Student: The target is a bacterial nucleotidyltransferase, with this sequence: MDVIINAFREATATFAYLACLDLEELKKMLGDERLVDGMQNGRAQKFEYTTELCWKAIKAFLKEQEGIDEASPKKIIKAHYLAGYSTEDDYLLLLDTIEDRNRLSHVYDAETFNSILVRLPGYAALFERVSAQLSKDAG

The starting minibinder is: GHELSPRLYRMIQNVKSMYDVAEEVFSKHGSDPDALEEIKPLFEEVMEAFEELLDADDEDLEYSEHRLNRVMDRFLILVIEFLIKLLKRRKR

Backbone model:
Amino acid sequence: MDVIINAFREATATFAYLACLDLEELKKMLGDERLVDGMQNGRAQKFEYTTELCWKAIKAFLKEQEGIDEASPKKIIKAHYLAGYSTEDDYLLLLDTIEDRNRLSHVYDAETFNSILVRLPGYAALFERVSAQLSKDAG
Amino acid sequence: GHELSPRLYRMIQNVKSMYDVAEEVFSKHGSDPDALEEIKPLFEEVMEAFEELLDADDEDLEYSEHRLNRVMDRFLILVIEFLIKLLKRRKR
């Protein structure tokens, strides 16, 4: 449990840094969109990994603290909420992270990709709240 | 051997692409002479971690994936930090 919760905390800190970076001046200065595109892809990929660690950390927490052993991400997130560990708003946001992560795993257009990038700062704050809750309430 | 998830495969391809472009950018712009000297070993470390994950037994998969992601984080941040440094230098 502590290993996965620590991994989630570390990933969240890095993700929060990346999600809040302002790349507009770099785009203007470089004139080479390939490197900026690589950084944006890196931000999205970090989001995917951090989302995966989030529900895995919640899963380990629920198993240890509540004896709940759900297997799927959405069921794990729901059980976390029903056990009283998140607000309804944060529960719904966690479901949104699963949907956006799934979109990134399939074929998507630039509009979809950019809309997800816009949401990343809010997701970073969400993951910080979840990480703090797991660290505080873990055993 | 393992089949990598499409996500992990795309991550590695993005790292390779970023390295190739970073090498070109930092060579052209007369950036911090240490930029490529620091980036190249870290890129090699990412590639080593990726190969280790490909060769990992089932019991080592989670450890190997976490290691890969940590070195990928370091690589991405380092490239970004040198680009920010380049930006500040050119604004002067």
């Amino acid at each position: 449990m502590d290993v996965i919760i620590n991994a989630f905390r570390e990933a969240t800190a890095t993700f929060a840094y990346l999600a809040c970076l302002d790349l507009e001046e770099l785009k203007k200065m470089l004139g080479d969109e390939r490197l900026v595109d690589g950084m944006q892809n890196g931000r999205a990929q970090k989001f995917e990994y951090t989302t995966e660690l989030c529900w895995k950390a919640i899963k380990a927490f629920l198993k240890e603290q509540e004896g709940i052993d759900e297997a799927s991400p959405k069921k794990i997130i729901k059980a976390h909420y029903l056990a009283g560990y998140s607000t309804e708003d944060d529960y719904l946001l966690l479901l949104d992270t699963i949907e956006d992560r799934n979109r990134l795993s399939h074929v998507y257009d630039a509009e979809t990709f950019n809309s997800i990038l816009v949401r990343l700062p809010g997701y970073a704050a969400l993951f910080e709240r979840v990480s703090a809750q797991l660290s505080k309430d873990a055993g | 051997g393992h089949e990598l998830s499409p996500r992990l495969y795309r991550m590695i391809q993005n790292v390779k692409s970023m390295y190739d472009v970073a090498e070109e950018v930092f060579s052209k712009h007369g950036s911090d002479p240490d930029a490529l000297e620091e980036i190249k070993p870290l890129f090699e470390e990412v590639m080593e971690a990726f190969e280790e994950l490909l060769d990992a037994d089932d019991e080592d998969l989670e450890y190997s994936e976490h290691r890969l992601n940590r070195v990928m984080d370091r690589f991405l941040i380092l490239v970004i930090e040198f680009l920010i440094k380049l930006l500040k230098r050119r604004k002067r």

Tutor: All structures and binding outcomes here come from computational prediction, with no experimental measurement behind them.

Student: What does D73H do to the binder?

Tutor: It is predicted to weaken binding greatly. D73, in the binder's third helix, lies against target T14 and K46 and forms a salt bridge with the lysine. Histidine still touches K46 but gives up both the bridge and T14, which suggests that this spot needs a compact, negatively charged side chain.

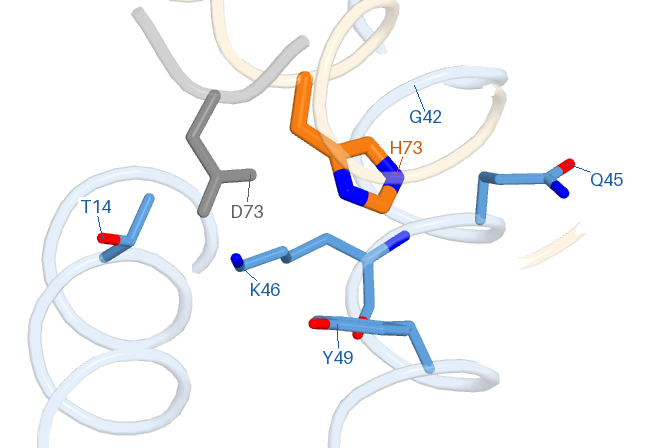
D73H beside target T14, K46 and Y49, with the old side chain in gray, the new one in orange and target residues in blue. Only one of the repeated predictions is pictured each time, with dashes for its possible hydrogen bonds; the text counts only contacts that most of the models share.

Student: What about M11V, in the first helix?

Tutor: Predicted binding is essentially unchanged. Methionine and valine both rest against target Q45, so the longer side chain seems unnecessary there. We keep M11.

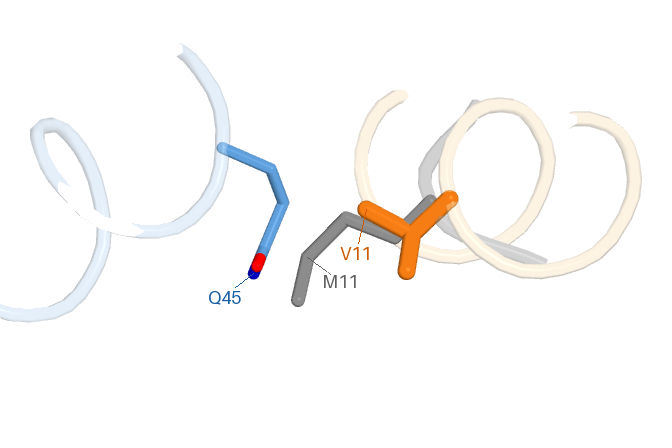
M11V next to target Q45.

Student: And N69H, in the third helix?

Tutor: This substitution is expected to enhance affinity. Both side chains contact target Y49, and binder H66 now also reaches target A7. The flat histidine ring may fit the tyrosine better than the amide does, though the contacts alone do not establish that. This mutant becomes the parent sequence.

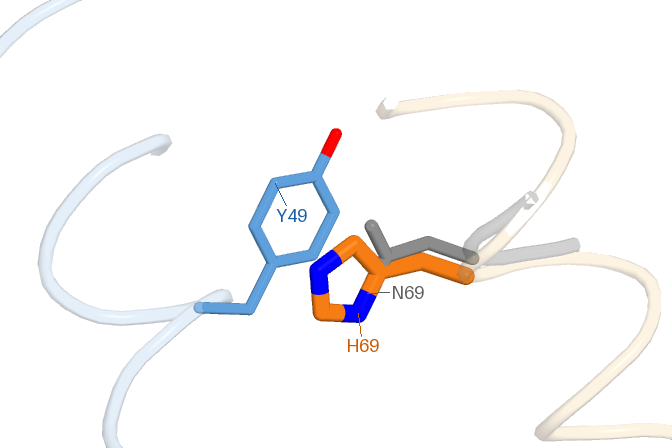
N69H alongside target Y49.

Student: How does N14R fare, in the first helix?

Tutor: Predicted binding is much weaker. N14 nestles against target G38 and N41, hydrogen bonding to the glycine's backbone and to N41. Arginine gains a salt bridge with target E48 and touches N41 and Q45, but loses those hydrogen bonds. Binder M18 and L76 lose contacts too. Glycine lets a neighboring helix come very close, and arginine is probably a poor fit for that space.

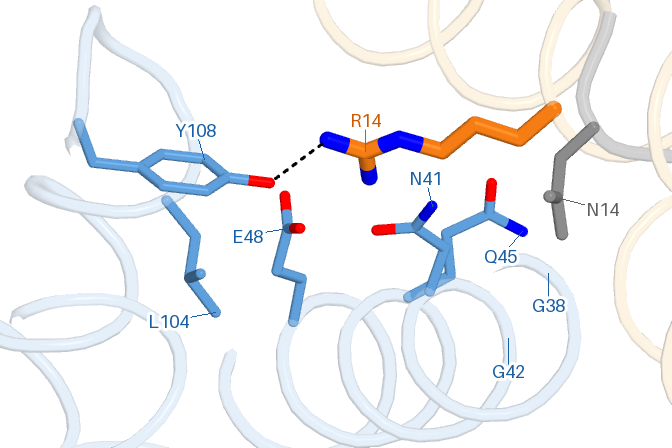
N14R among target G38, N41, Q45 and E48.

Student: What happens with E65R?

Tutor: It is predicted to be harmless, but no help. E65, in the third helix, sits near the like charge of target E52. Arginine makes a salt bridge with E52 but approaches the positive target K56, so it may trade one repulsion for another. The parent sequence stays.

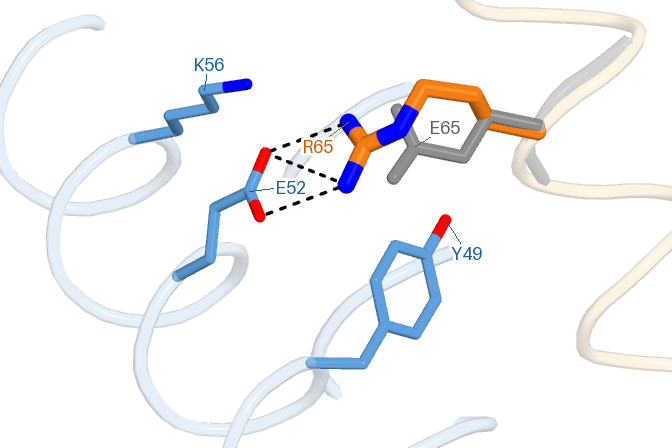
E65R near target Y49, E52 and K56.

Student: Suppose we combine E65V/H69F/R70K/R90H, all in the third helix.

Tutor: Together they are expected to reduce affinity. V65 removes the repulsion with target E52 but only grazes Y49. F69 keeps the contact with target Y49, and H90 keeps the one with target M29. K70 loses the salt bridge to target E10, and binder V25 leaves target L35. No one substitution can be blamed, and we keep none.

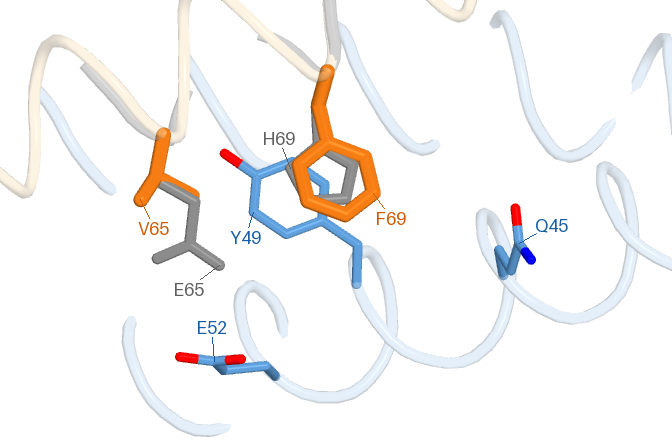
H69F and E65V near target Q45, Y49 and E52.

Student: What about R70N alone?

Tutor: That is predicted to be tolerated, with no real change in binding. Asparagine loses the salt bridge to target E10 and finds no lasting partner. The bridge therefore seems dispensable, and its loss is a poor explanation for the previous mutant's result. R70 remains.

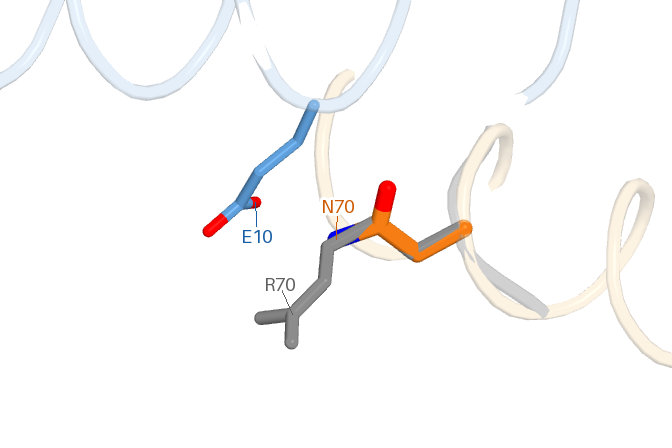
R70N opposite target E10.

Student: What does N14E do?

Tutor: It is predicted to be very damaging. Glutamate still touches and hydrogen bonds to target N41, but loses G38 altogether. Farther away, binder L83, L86 and L87 each give up a contact, while K91 gains target M29. An amide can donate a hydrogen bond to a backbone carbonyl and a carboxylate cannot, which may be the problem.

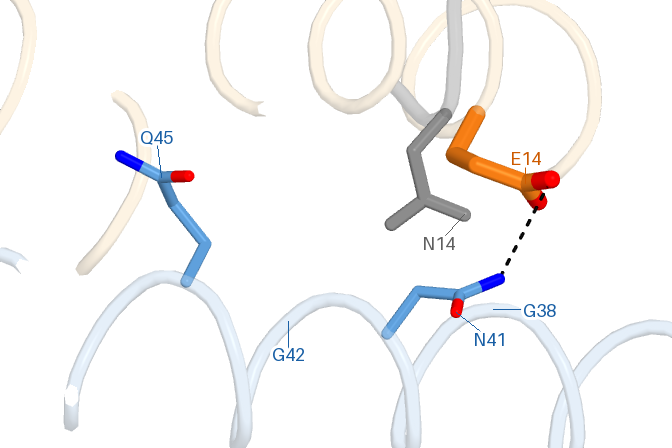
N14E beside target G38, N41, G42 and Q45.

Student: How about M18E/V21K/V79W/L87I?

Tutor: Predicted binding is weaker for this mutant. In the first helix, E18 keeps target G38 but loses L35 and M39, while K21 leaves target L35 and hydrogen bonds to the backbone of R34. In the third, W79 only brushes target L35 and M39, and I87 trades target E25 for L30. Binder R90 gains a hydrogen bond to that leucine's backbone, but N14 loses its contacts with target N41. Placing charges against a hydrophobic patch is a plausible cost, though the substitutions are not separated here.

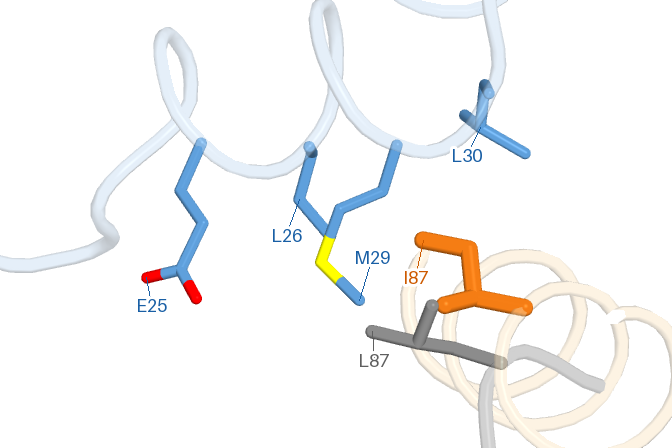
L87I among target E25, L26, M29 and L30.

Student: And R7F/I12R/L86I/L87V?

Tutor: This set is expected to reduce affinity sharply. In the first helix, F7 lies against target A44, Q45 and E48, without arginine's salt bridge to E48 or hydrogen bond to S105. Position 12 has no stable target contact before or after. I86 loses target M29, and V87 exchanges target E25 for L30. Binder N14 also loses its hydrogen bond to the target G38 backbone. That might matter, but we cannot tell which substitution causes it.

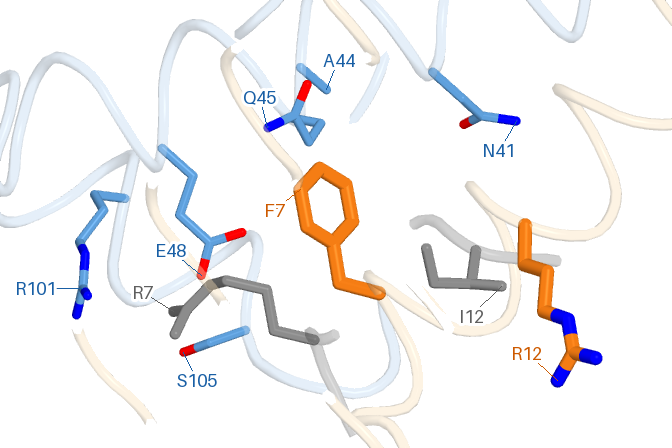
R7F and I12R, with target A44, Q45, E48, R101 and S105.

Student: What happens with N14D?

Tutor: It is predicted to weaken binding severely. Aspartate is almost the same size as asparagine, yet it loses the hydrogen bonds and hardly reaches target N41. Bulk alone therefore cannot explain this position. Arginine, glutamate and aspartate all lose the bond to the target G38 backbone, so the site seems to need a short, neutral donor.

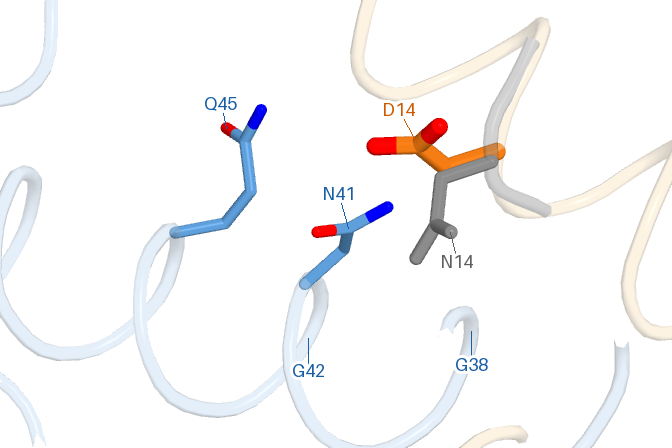
N14D facing target G38, N41, G42 and Q45.

Student: What about L87Y, near the end of the third helix?

Tutor: Predicted affinity stays about level. Tyrosine keeps target L26 and M29 but drops E25. Binder I84 gains target L26, while binder M18, L83 and L86 each lose a contact. The ring seems to fit without adding anything overall, so the parent sequence stands.

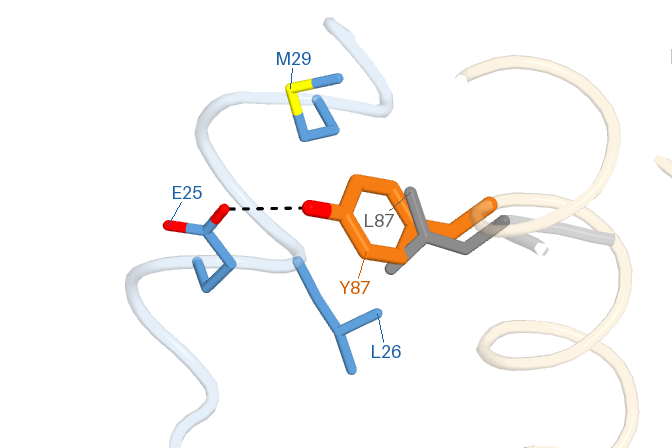
L87Y against target E25, L26 and M29.

Student: And L87V by itself?

Tutor: Predicted binding is stronger. Valine keeps target L26 and M29 and swaps E25 for L30. Binder I80 and I84 now meet target L26, and R90 hydrogen bonds to the target L30 backbone, although L83 and L86 lose some contacts. The shorter side chain may let the helix settle better onto this hydrophobic patch. The earlier loss with R7F/I12R/L86I/L87V thus probably involves the other substitutions. V87 joins the parent sequence.

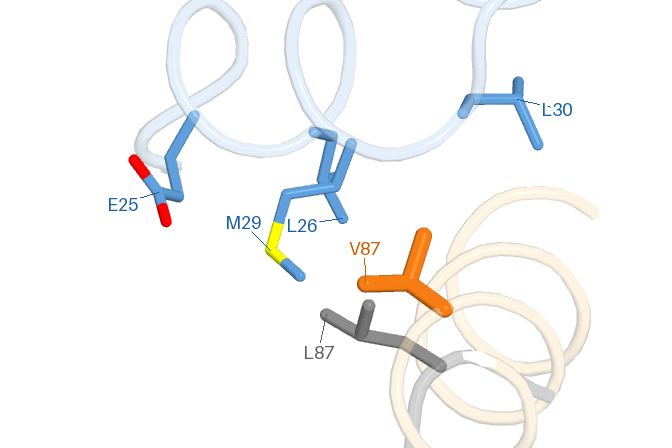
L87V with target E25, L26, M29 and L30.

Student: Does K91L change anything?

Tutor: It is predicted to be neutral. Lysine and leucine both touch target M29 at the end of the binder's third helix, and the hydrocarbon part of lysine may already do that job. K91 stays.

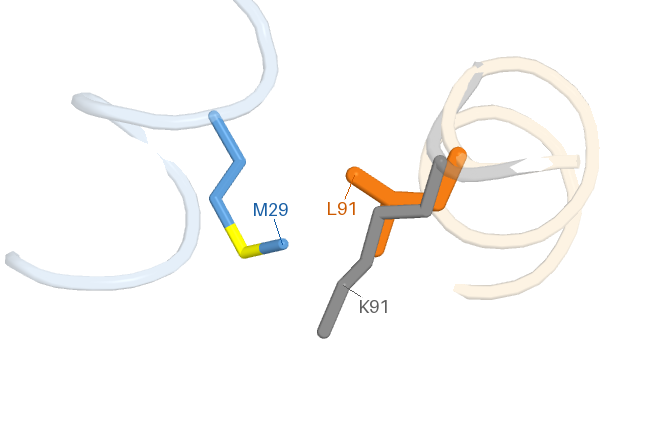
K91L next to target M29.

Student: What about L86M?

Tutor: No appreciable shift in affinity is expected. Methionine takes over leucine's contact with target L30, and either hydrophobic side chain appears adequate. We keep L86.

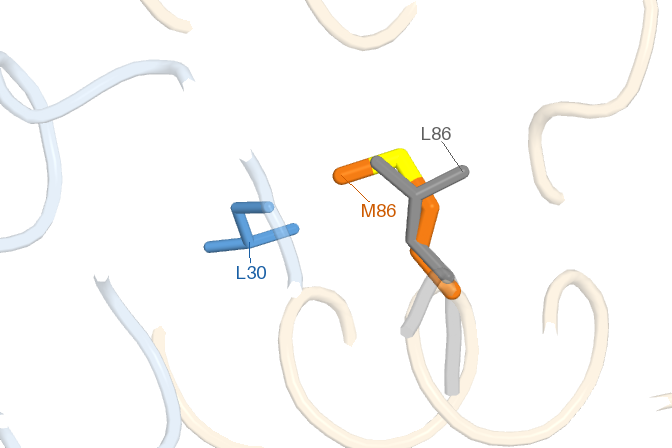
L86M beside target L30.

Student: How does R7L/V21A/H66Y/L83A fare?

Tutor: The combination is predicted to strengthen binding. L7 lies along target Q45, E48 and Y49. It gives up the salt bridge to E48 and the hydrogen bond to S105, but also removes a positive charge near target R101. A21 retains target R34 and L35. Y66 keeps target A7 and adds V3, losing histidine's hydrogen bond to Y49. A83 touches target L26 instead of L30 and L35.

Elsewhere, binder D73 gains a hydrogen bond to target T14, and V25 meets target D32. Binder R10 loses its bond to the target L104 backbone, and N14 lets go of target N41 while holding G38. Better nonpolar fit may outweigh the lost polar contacts, but the credit belongs to the group. All four substitutions enter the parent sequence.

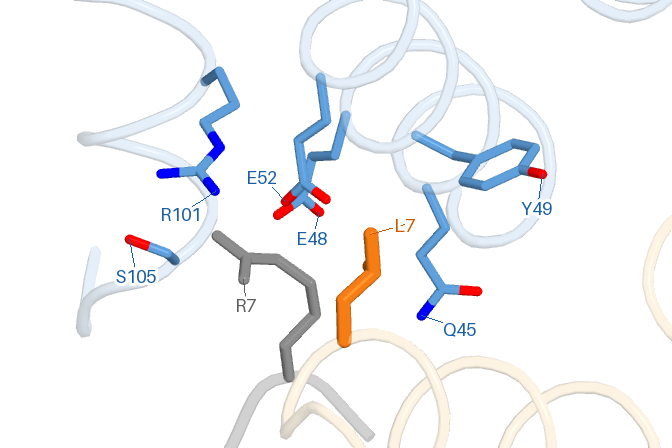
R7L near target Q45, E48, Y49, R101 and S105.

Student: What does L4I do?

Tutor: Predicted binding is about the same. The position is in a loop near the start of the binder, and neither side chain stays in contact with the target. L4 is retained.

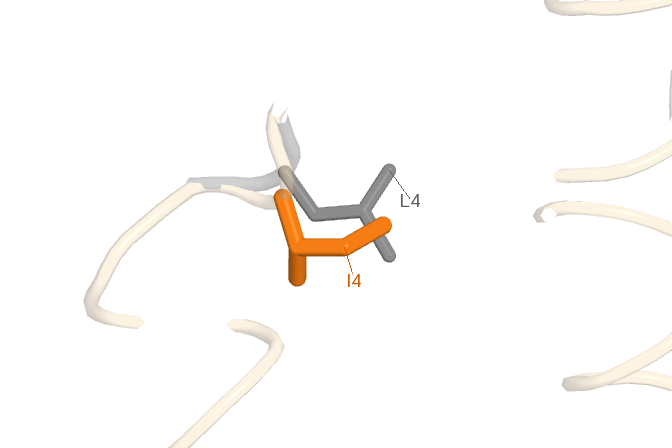
L4I, with no target residue close enough to draw.

Student: And D20K, in the first helix?

Tutor: It is predicted to be tolerated, without a gain. Aspartate only skims target R34, and lysine has no consistent partner, while binder F26 picks up target L35. So marginal a contact may explain why reversing the charge matters little. D20 stays.

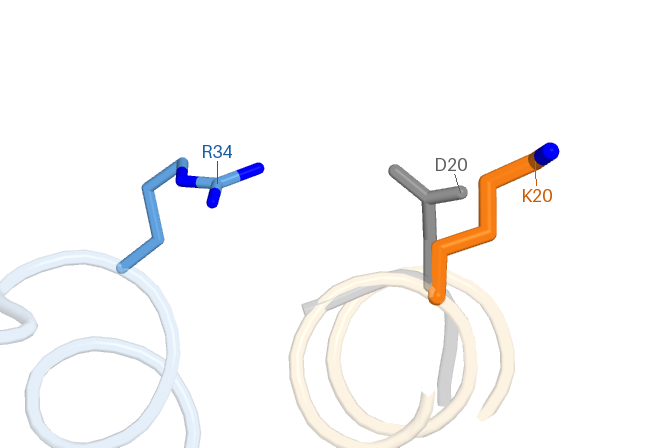
D20K near target R34.

Student: What about V71K, in the third helix?

Tutor: Affinity is expected to hold steady. Neither residue engages the target. Binder D73 loses its hydrogen bond to target T14, apparently at little cost, and we keep V71.

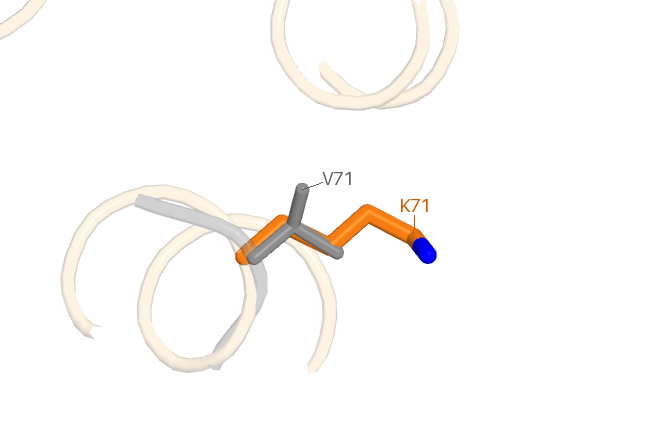
V71K, with no target residue within drawing range.

Student: Which design comes out best overall?

Tutor: The one carrying R7L/V21A/H66Y/N69H/L83A/L87V. Its predicted binding is much stronger than that of the starting design, and its interface is modelled with confidence.

Its sequence is: GHELSPLLYRMIQNVKSMYDAAEEVFSKHGSDPDALEEIKPLFEEVMEAFEELLDADDEDLEYSEYRLHRVMDRFLILVIEFAIKLVKRRKR

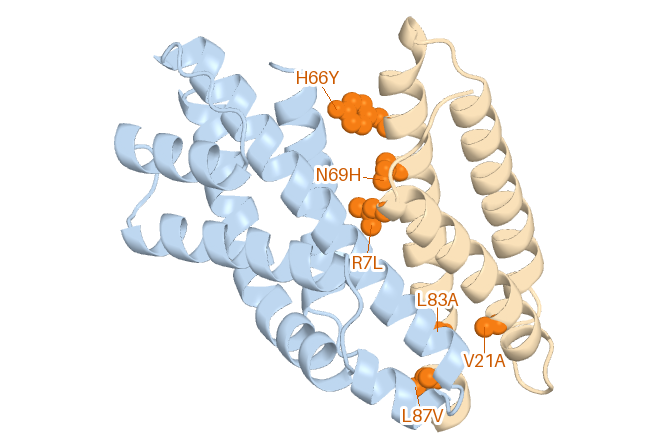
The final complex, with the target in pale blue, the binder in pale orange and side chains that differ from the start as orange spheres.

Student: What does this target want from a binder?

Tutor: The predictions favor an interface built on the binder's first and third helices, with two sensitive polar positions. Position 14 wants asparagine, hydrogen bonding to the target G38 backbone. Position 73 wants aspartate, paired with target K46.

Around them, the predictions favor largely nonpolar contacts. Binder M18, L76, I77, V79 and I80 cover target Y17, L18, L21, L35 and M39. Valine at binder position 87 suits target L26, M29 and L30, and histidine at 69 suits target Y49. Leucine at 7, alanine at 21 and 83, and tyrosine at 66 are favored as a set.

The changes to avoid are a charged residue at 14, histidine in place of D73 and, less certainly, charges at 18 and 21 against the hydrophobic patch. Salt bridges from 65 or 70 offer little predicted benefit, and binder positions 4, 11, 20, 71, 86 and 91 appear forgiving of the single substitutions tried.